The starting design was a 70-residue, two-helix minibinder that lay against an FCD domain-containing protein from Actinomycetes, mainly through its first helix.

Target: MSPRADAKPTNADRVYEQIRADIFAAVLEPGSRLKFPELCAGYGTSVGVAREALSRLVADRLVRFQPRLGYSVAELSHAELVDITLARVEIEGATFRLAVTHGDVGWESEILAAHHRLSRIDTAQFTASAKVLDDWYLAHGAFHHALLTGCPSTRMIEVSSRLREESELYRRWAGPLGNENDRDVAGEHRAILDAALERDADRAAELLRDHIARTTQVLLSGVGAAEGPDAEGPDAEASARTERSERTKP

Starting design: MSKSERQQLLFQLFQLKLKLYRLKIRLAQARKNAGNKNVSIEDVIYAMRQLEEKIEETKEEIREVRRMLR

Predicted complex (target, then binder):
Amino acid sequence: MSPRADAKPTNADRVYEQIRADIFAAVLEPGSRLKFPELCAGYGTSVGVAREALSRLVADRLVRFQPRLGYSVAELSHAELVDITLARVEIEGATFRLAVTHGDVGWESEILAAHHRLSRIDTAQFTASAKVLDDWYLAHGAFHHALLTGCPSTRMIEVSSRLREESELYRRWAGPLGNENDRDVAGEHRAILDAALERDADRAAELLRDHIARTTQVLLSGVGAAEGPDAEGPDAEASARTERSERTKP
Amino acid sequence: MSKSERQQLLFQLFQLKLKLYRLKIRLAQARKNAGNKNVSIEDVIYAMRQLEEKIEETKEEIREVRRMLR
């Protein structure tokens, strides 16, 4: 997503992208500690480069730095997801409205192409192929990003994208398919695209806001309604699953 | 088992399979770092052990979810 895509990738860029991808895939689990010896050995890098990469991930809110505790993967919580969703609805919705108003024909071509790539992924193969699921996540993110790029404000695009990526952590970790069978996600994407191409900016933004809000409702219902000590949302569920695996390993 | 419960377990299975896939990639990459002058061999061995342990845990989680789906 960087506006400086023509710059040569640095070693810090590589390490950043690798750690980021491993956070989204739960190789580095929400709430887990990030220790420099393990990072350096696992990613083939020095402490200085790893620290630079982690600092960027802290700015993305995917990693947390705590005095005396060091770096850890961001924790998941119902309260944080709700707050992120509120921000996304307002900011990403406004960004998309401007994109629909100001986007040119090049932008129209980009959102059509991104939607086409997403629509061609056979979701029936998710059980059979982790690669197909990974491809879907990439295409899904690319579609949502493409929708925003018609906005004339680079800063609005960047803030919206950061918020969306932060919420993606919840989808990856707490995103059960709860009510997904009763929800036509592909139809929602097509309706958003159609409204954008018709240049109905108010309708397009409304559809996107509803899509974002509904996704959060599905994520929250999938984690369960319990708010007790053991059910603090996706992070508590992930921690309990990890502890249960270690204690009950066959 | 309800239809909703089955769908929840299928999603868990998808995510665990993706996690396992990337863990194996990470392990292969860690092995390559044994010759990297920027890292000690002791740290590489430790990282590999941690990744191998996580791989086995993830495989067991997959087996458990599959048992619940039967």

Binder F11, F14 and L18 covered a largely nonpolar surface that included target F126, L133 and P176, while binder R22 and R26 formed salt bridges with target D22. The loop and second helix met the region around target A41. All structures and binding outcomes here were predictions, with no experimental measurements behind them. Below, residues belong to the binder unless identified as the target's.

In trial 1, F14W/L23W/V39Q/E61Q was predicted to weaken binding severely. F14 had rested on target F126, T127 and L133, L23 on target V27, and V39 on target C40 and A41. The variant could not be placed reliably. Bulky tryptophans may have crowded the interface, but no single change could be blamed.

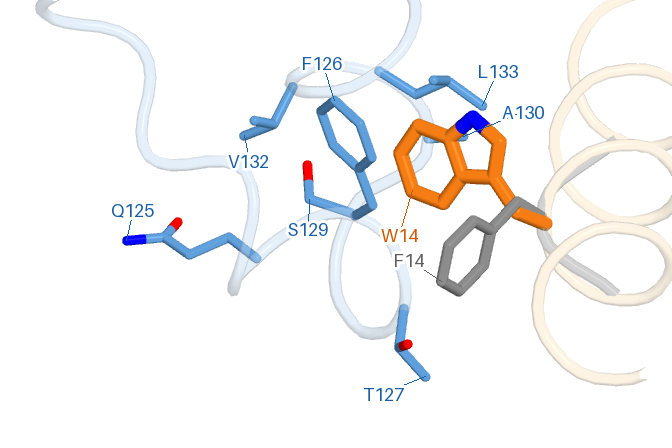
F14W, overlaid on the earlier pose near target F126, T127 and L133, with the old side chain gray, the new one orange and target residues blue. Each close-up shows one of several predicted models, with close polar atoms joined by dashes; only those that persist from model to model count as bonds in the text.

Trial 2, L23F/E57I, underperformed badly in silico. No dependable complex emerged. Because E57 had no stable target contact, a poor fit of the rigid phenylalanine ring against target V27 was a plausible cause, though untested alone.

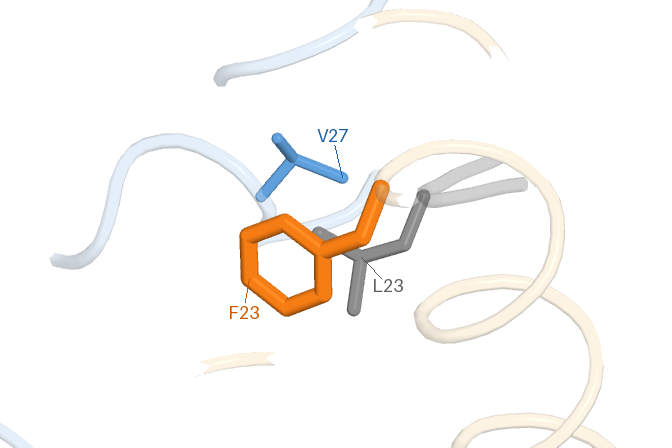
L23F beside target V27.

For R26Q/E60L in trial 3, the predicted effect was strongly negative. R26 had paired with target D22 and leaned on target Y43, whereas E60 lay outside the interface. Neutral glutamine cannot form that salt bridge, which may explain why the binding mode became uncertain.

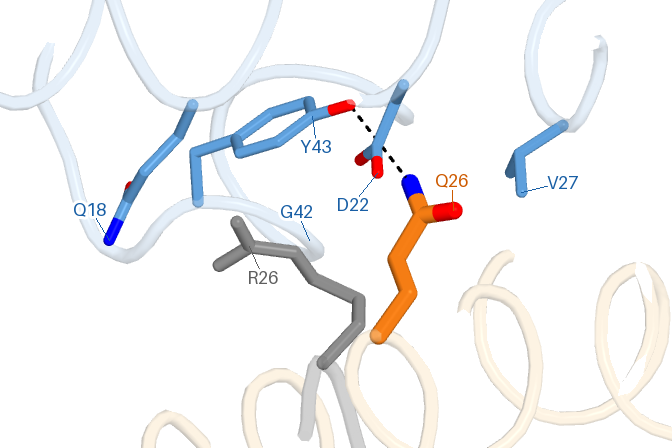
R26Q near target D22, G42 and Y43.

In trial 4, R22S/Q50R was predicted to impair binding greatly. Serine lacked both the charge that had paired R22 with target D22 and the length that had covered target A21 and A25. Q50 had only grazed target E38, so losing R22 seemed the likelier cause, although there was no trustworthy complex to inspect.

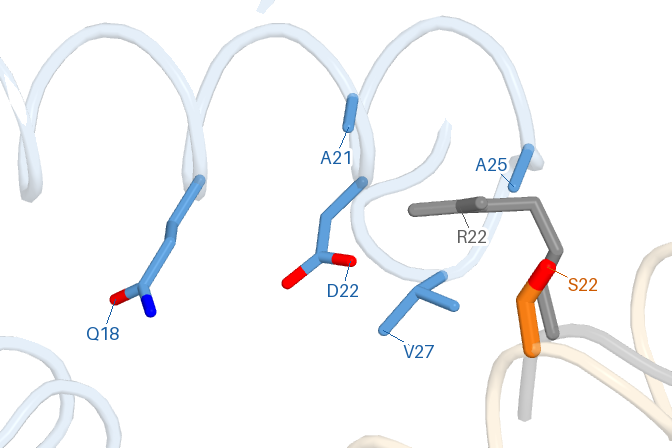
R22S near target A21, D22 and A25.

Trial 5, F14G/K17L, outperformed the starting design in silico and replaced it as the parent sequence. Glycine gave up most of the packing on target F126, T127 and L133, and leucine exchanged a hydrogen bond to the target T127 backbone for packing on that residue. Meanwhile, F11 reached target L133 and Q15 bonded to the target F24 backbone, while N36 and V44 lost contacts. Removing the ring may have let the helix settle differently, but the changes were not separated.

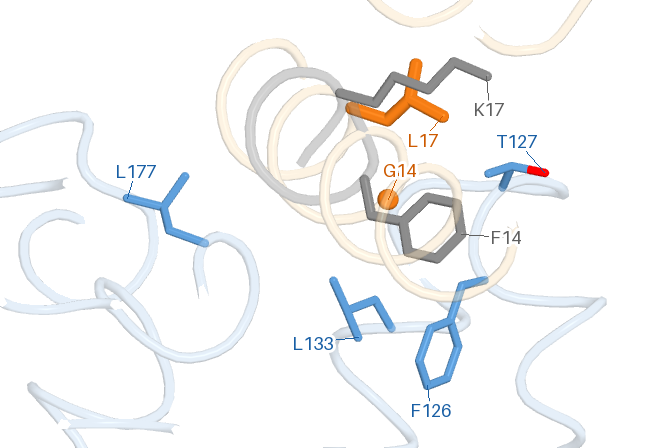
F14G/K17L near target F126, T127 and L133.

The predicted effect of L18A/V39L in trial 6 was negative. L18 had packed against target A25, A130 and D134, whereas alanine scarcely reached the surface. L39 kept target C40 but lost target A41, which V44 picked up. Thinner packing at either changed site could account for the result.

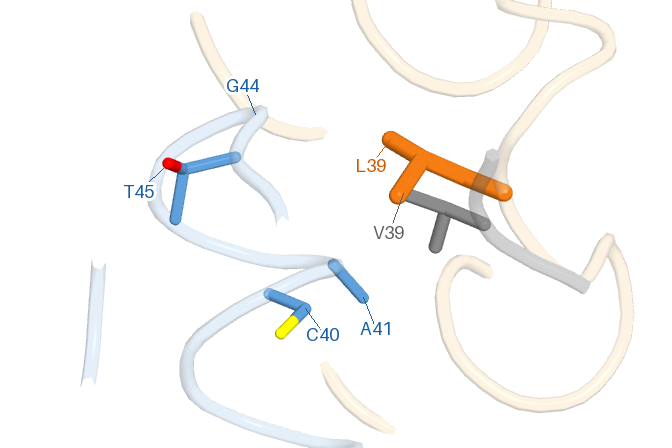
V39L beside target C40 and A41.

In trial 7, F11Y/A47V was predicted to improve binding, and both changes were kept. Tyrosine retained the ring's contacts with target F126, L133, Y137, G175 and P176. Where A47 had hardly reached target A41, the larger valine packed on target E38 and A41, suggesting that filling this gap contributed.

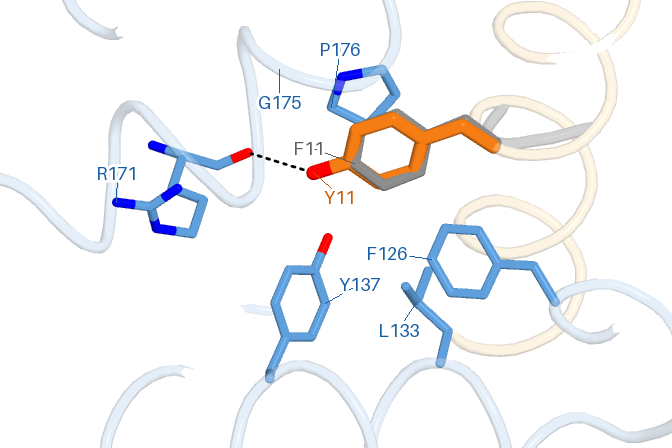
F11Y among target F126, L133, Y137 and P176.

Trial 8, Q15V/L18I, performed about like the parent sequence in silico and was not adopted. Valine lost hydrogen bonds to target Y137 and the backbones of target F24 and R172. Isoleucine extended the packing from target D134 to target A130 and L133, so a gain may have offset a loss.

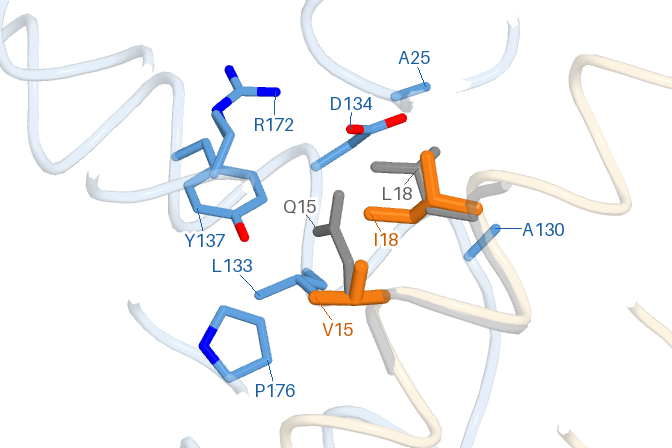
Q15V/L18I near target L133, D134, Y137 and R172.

In trial 9, L10M/L18R/Y21I/R22K underperformed in silico. K22 kept the positive charge but not the salt bridge to target D22. R18 paired with target D134 yet approached the like-charged target R172. I21 largely withdrew from target A130, while M10 gained packing on target T127. The losses and possible repulsion apparently outweighed the new contacts.

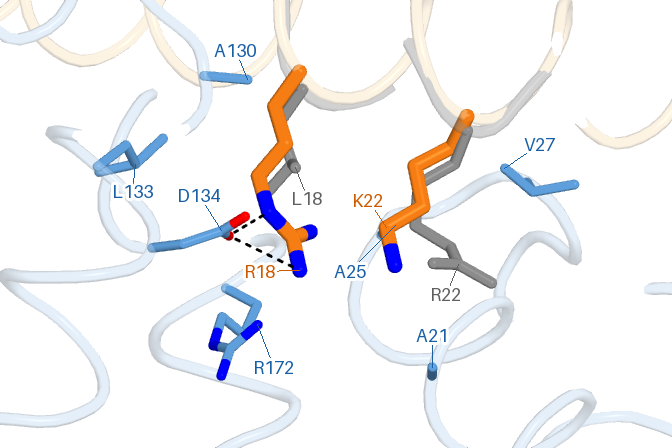
L18R/R22K near target A25, D134 and R172.

Q8A/R22N, in trial 10, was predicted to weaken binding. Alanine removed the hydrogen bonds from Q8 to the backbones of target G175, P176 and G178. The short, neutral N22 still touched target A25 but lost the bridge to target D22. Either missing polar interaction could have mattered.

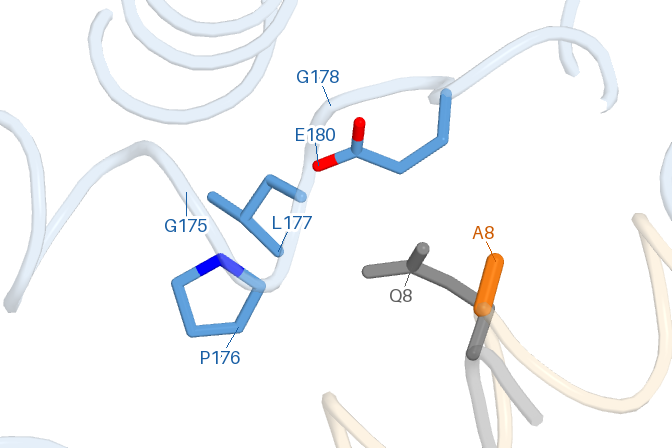
Q8A beside target G175, P176 and G178.

In trial 11, L10Q/L18I/N33T/E52K was predicted to strengthen binding and became the parent sequence. Q10 packed on target T123, A124 and T127, which leucine had only brushed. Branched I18 added target A130, L133 and Y137 to the existing contact with target D134. T33 kept the hydrogen bond to the target A41 backbone and added packing there, while position 52 stayed off the interface. Broader packing probably helped, although no change was isolated.

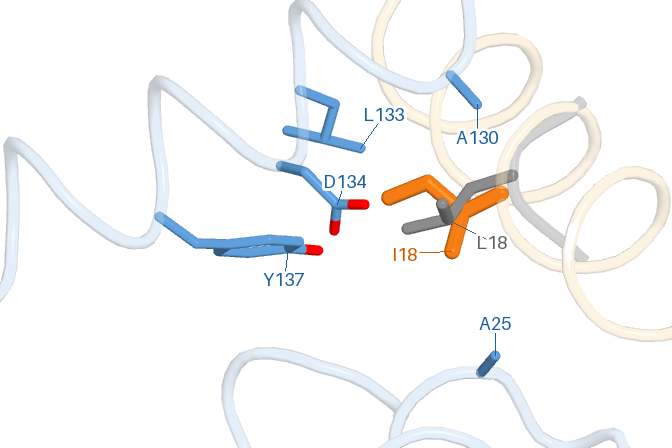
L18I among target A130, L133, D134 and Y137.

The predicted effect of Q10N/E61D in trial 12 was roughly neutral, and the parent sequence stood. The shorter N10 kept only target T127, and position 61 had no lasting contact in either form. The contacts from Q10 to target T123 and A124 therefore appeared dispensable.

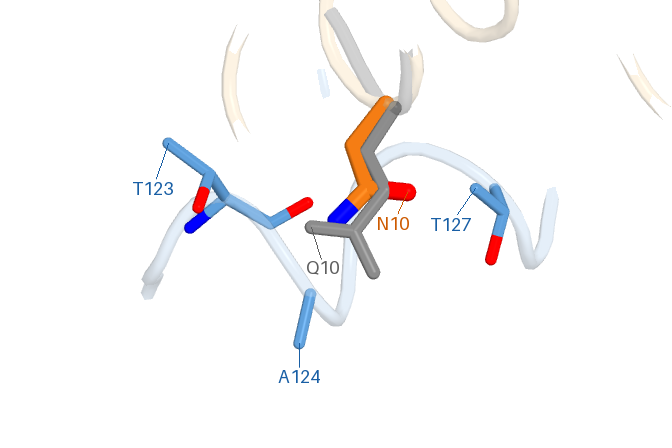
Q10N near target T123, A124 and T127.

Trial 13, Q8K/Y46E, left predicted binding about the same and was not carried forward. K8 replaced glutamine's hydrogen bonds with one to the target L177 backbone and packed on target P176 and L177, perhaps an adequate substitute. E46 lost the packing on target E38 without an evident net cost.

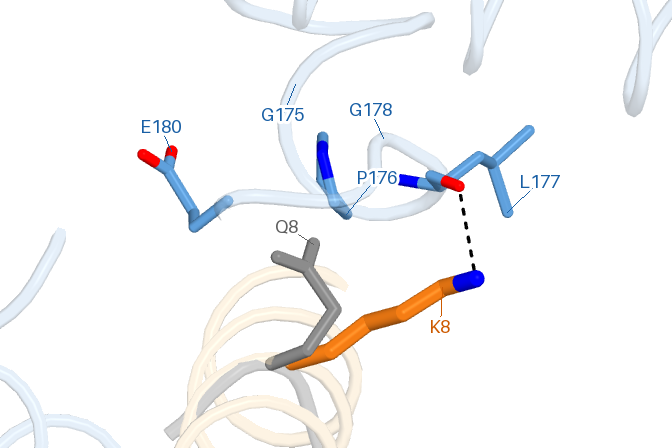
Q8K beside target P176, L177 and G178.

In trial 14, Q7K/Q12M/Y21E/Y46K roughly matched the parent sequence in silico and was not kept. K7, M12 and E21 preserved packing on target T123, P176 and A130, respectively, though M12 lost a hydrogen bond to the target backbone. K46 formed a salt bridge with target E38, but repulsion from nearby target K35 may have cancelled any benefit.

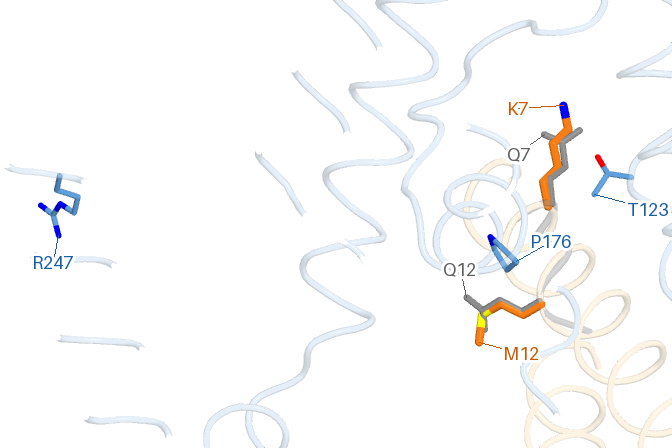
Q7K/Q12M near target T123 and P176.

S4A/Q12M, in trial 15, had little predicted effect and was not retained. The changes removed hydrogen bonds to the backbones of target D182 and P176, respectively, along with most of the packing there. Such bonds may add little when water can readily replace them.

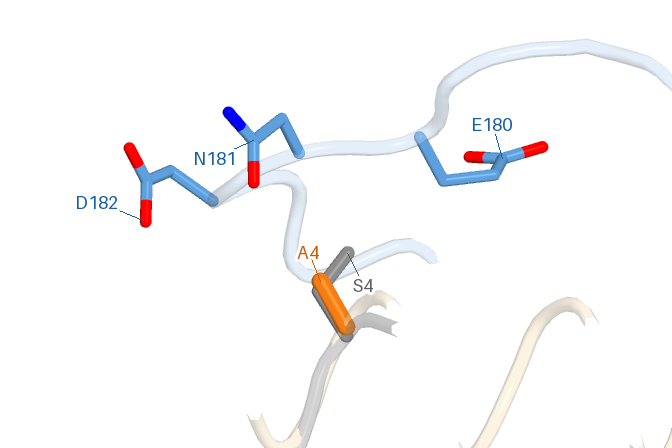
S4A near target E180, N181 and D182.

The best design came from trial 11 and carried L10Q/F11Y/F14G/K17L/L18I/N33T/A47V/E52K. It far outperformed the starting design in silico, and its interface was modelled with confidence.

Final design: MSKSERQQLQYQLGQLLIKLYRLKIRLAQARKTAGNKNVSIEDVIYVMRQLKEKIEETKEEIREVRRMLR

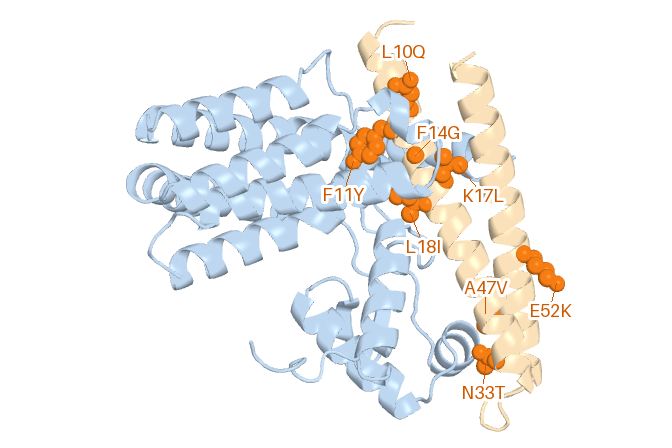
The final complex, with the target pale blue, the binder pale orange and side chains that differ from the start as orange spheres.

Overall, the predictions favored arginines at binder positions 22 and 26, facing target D22. Every variant replacing either fared worse, even with lysine at 22, although each carried other changes. Around target F126, L133 and P176, they favored an aromatic ring at 11, glycine at 14 together with leucine at 17, and a substantial aliphatic residue such as isoleucine at 18. Compact side chains, T33, V39 and V47, suited the patch around target A41, and a long hydrogen-bond donor at 8 suited the backbone near target P176. Positions 4, 7, 12 and 46 appeared tolerant. With the caveat that changes were always tested in groups, the predictions argued against aromatic bulk at 23, tryptophan at 14, alanine or arginine at 18, larger residues at 39 and, most consistently, losing a salt bridge to target D22.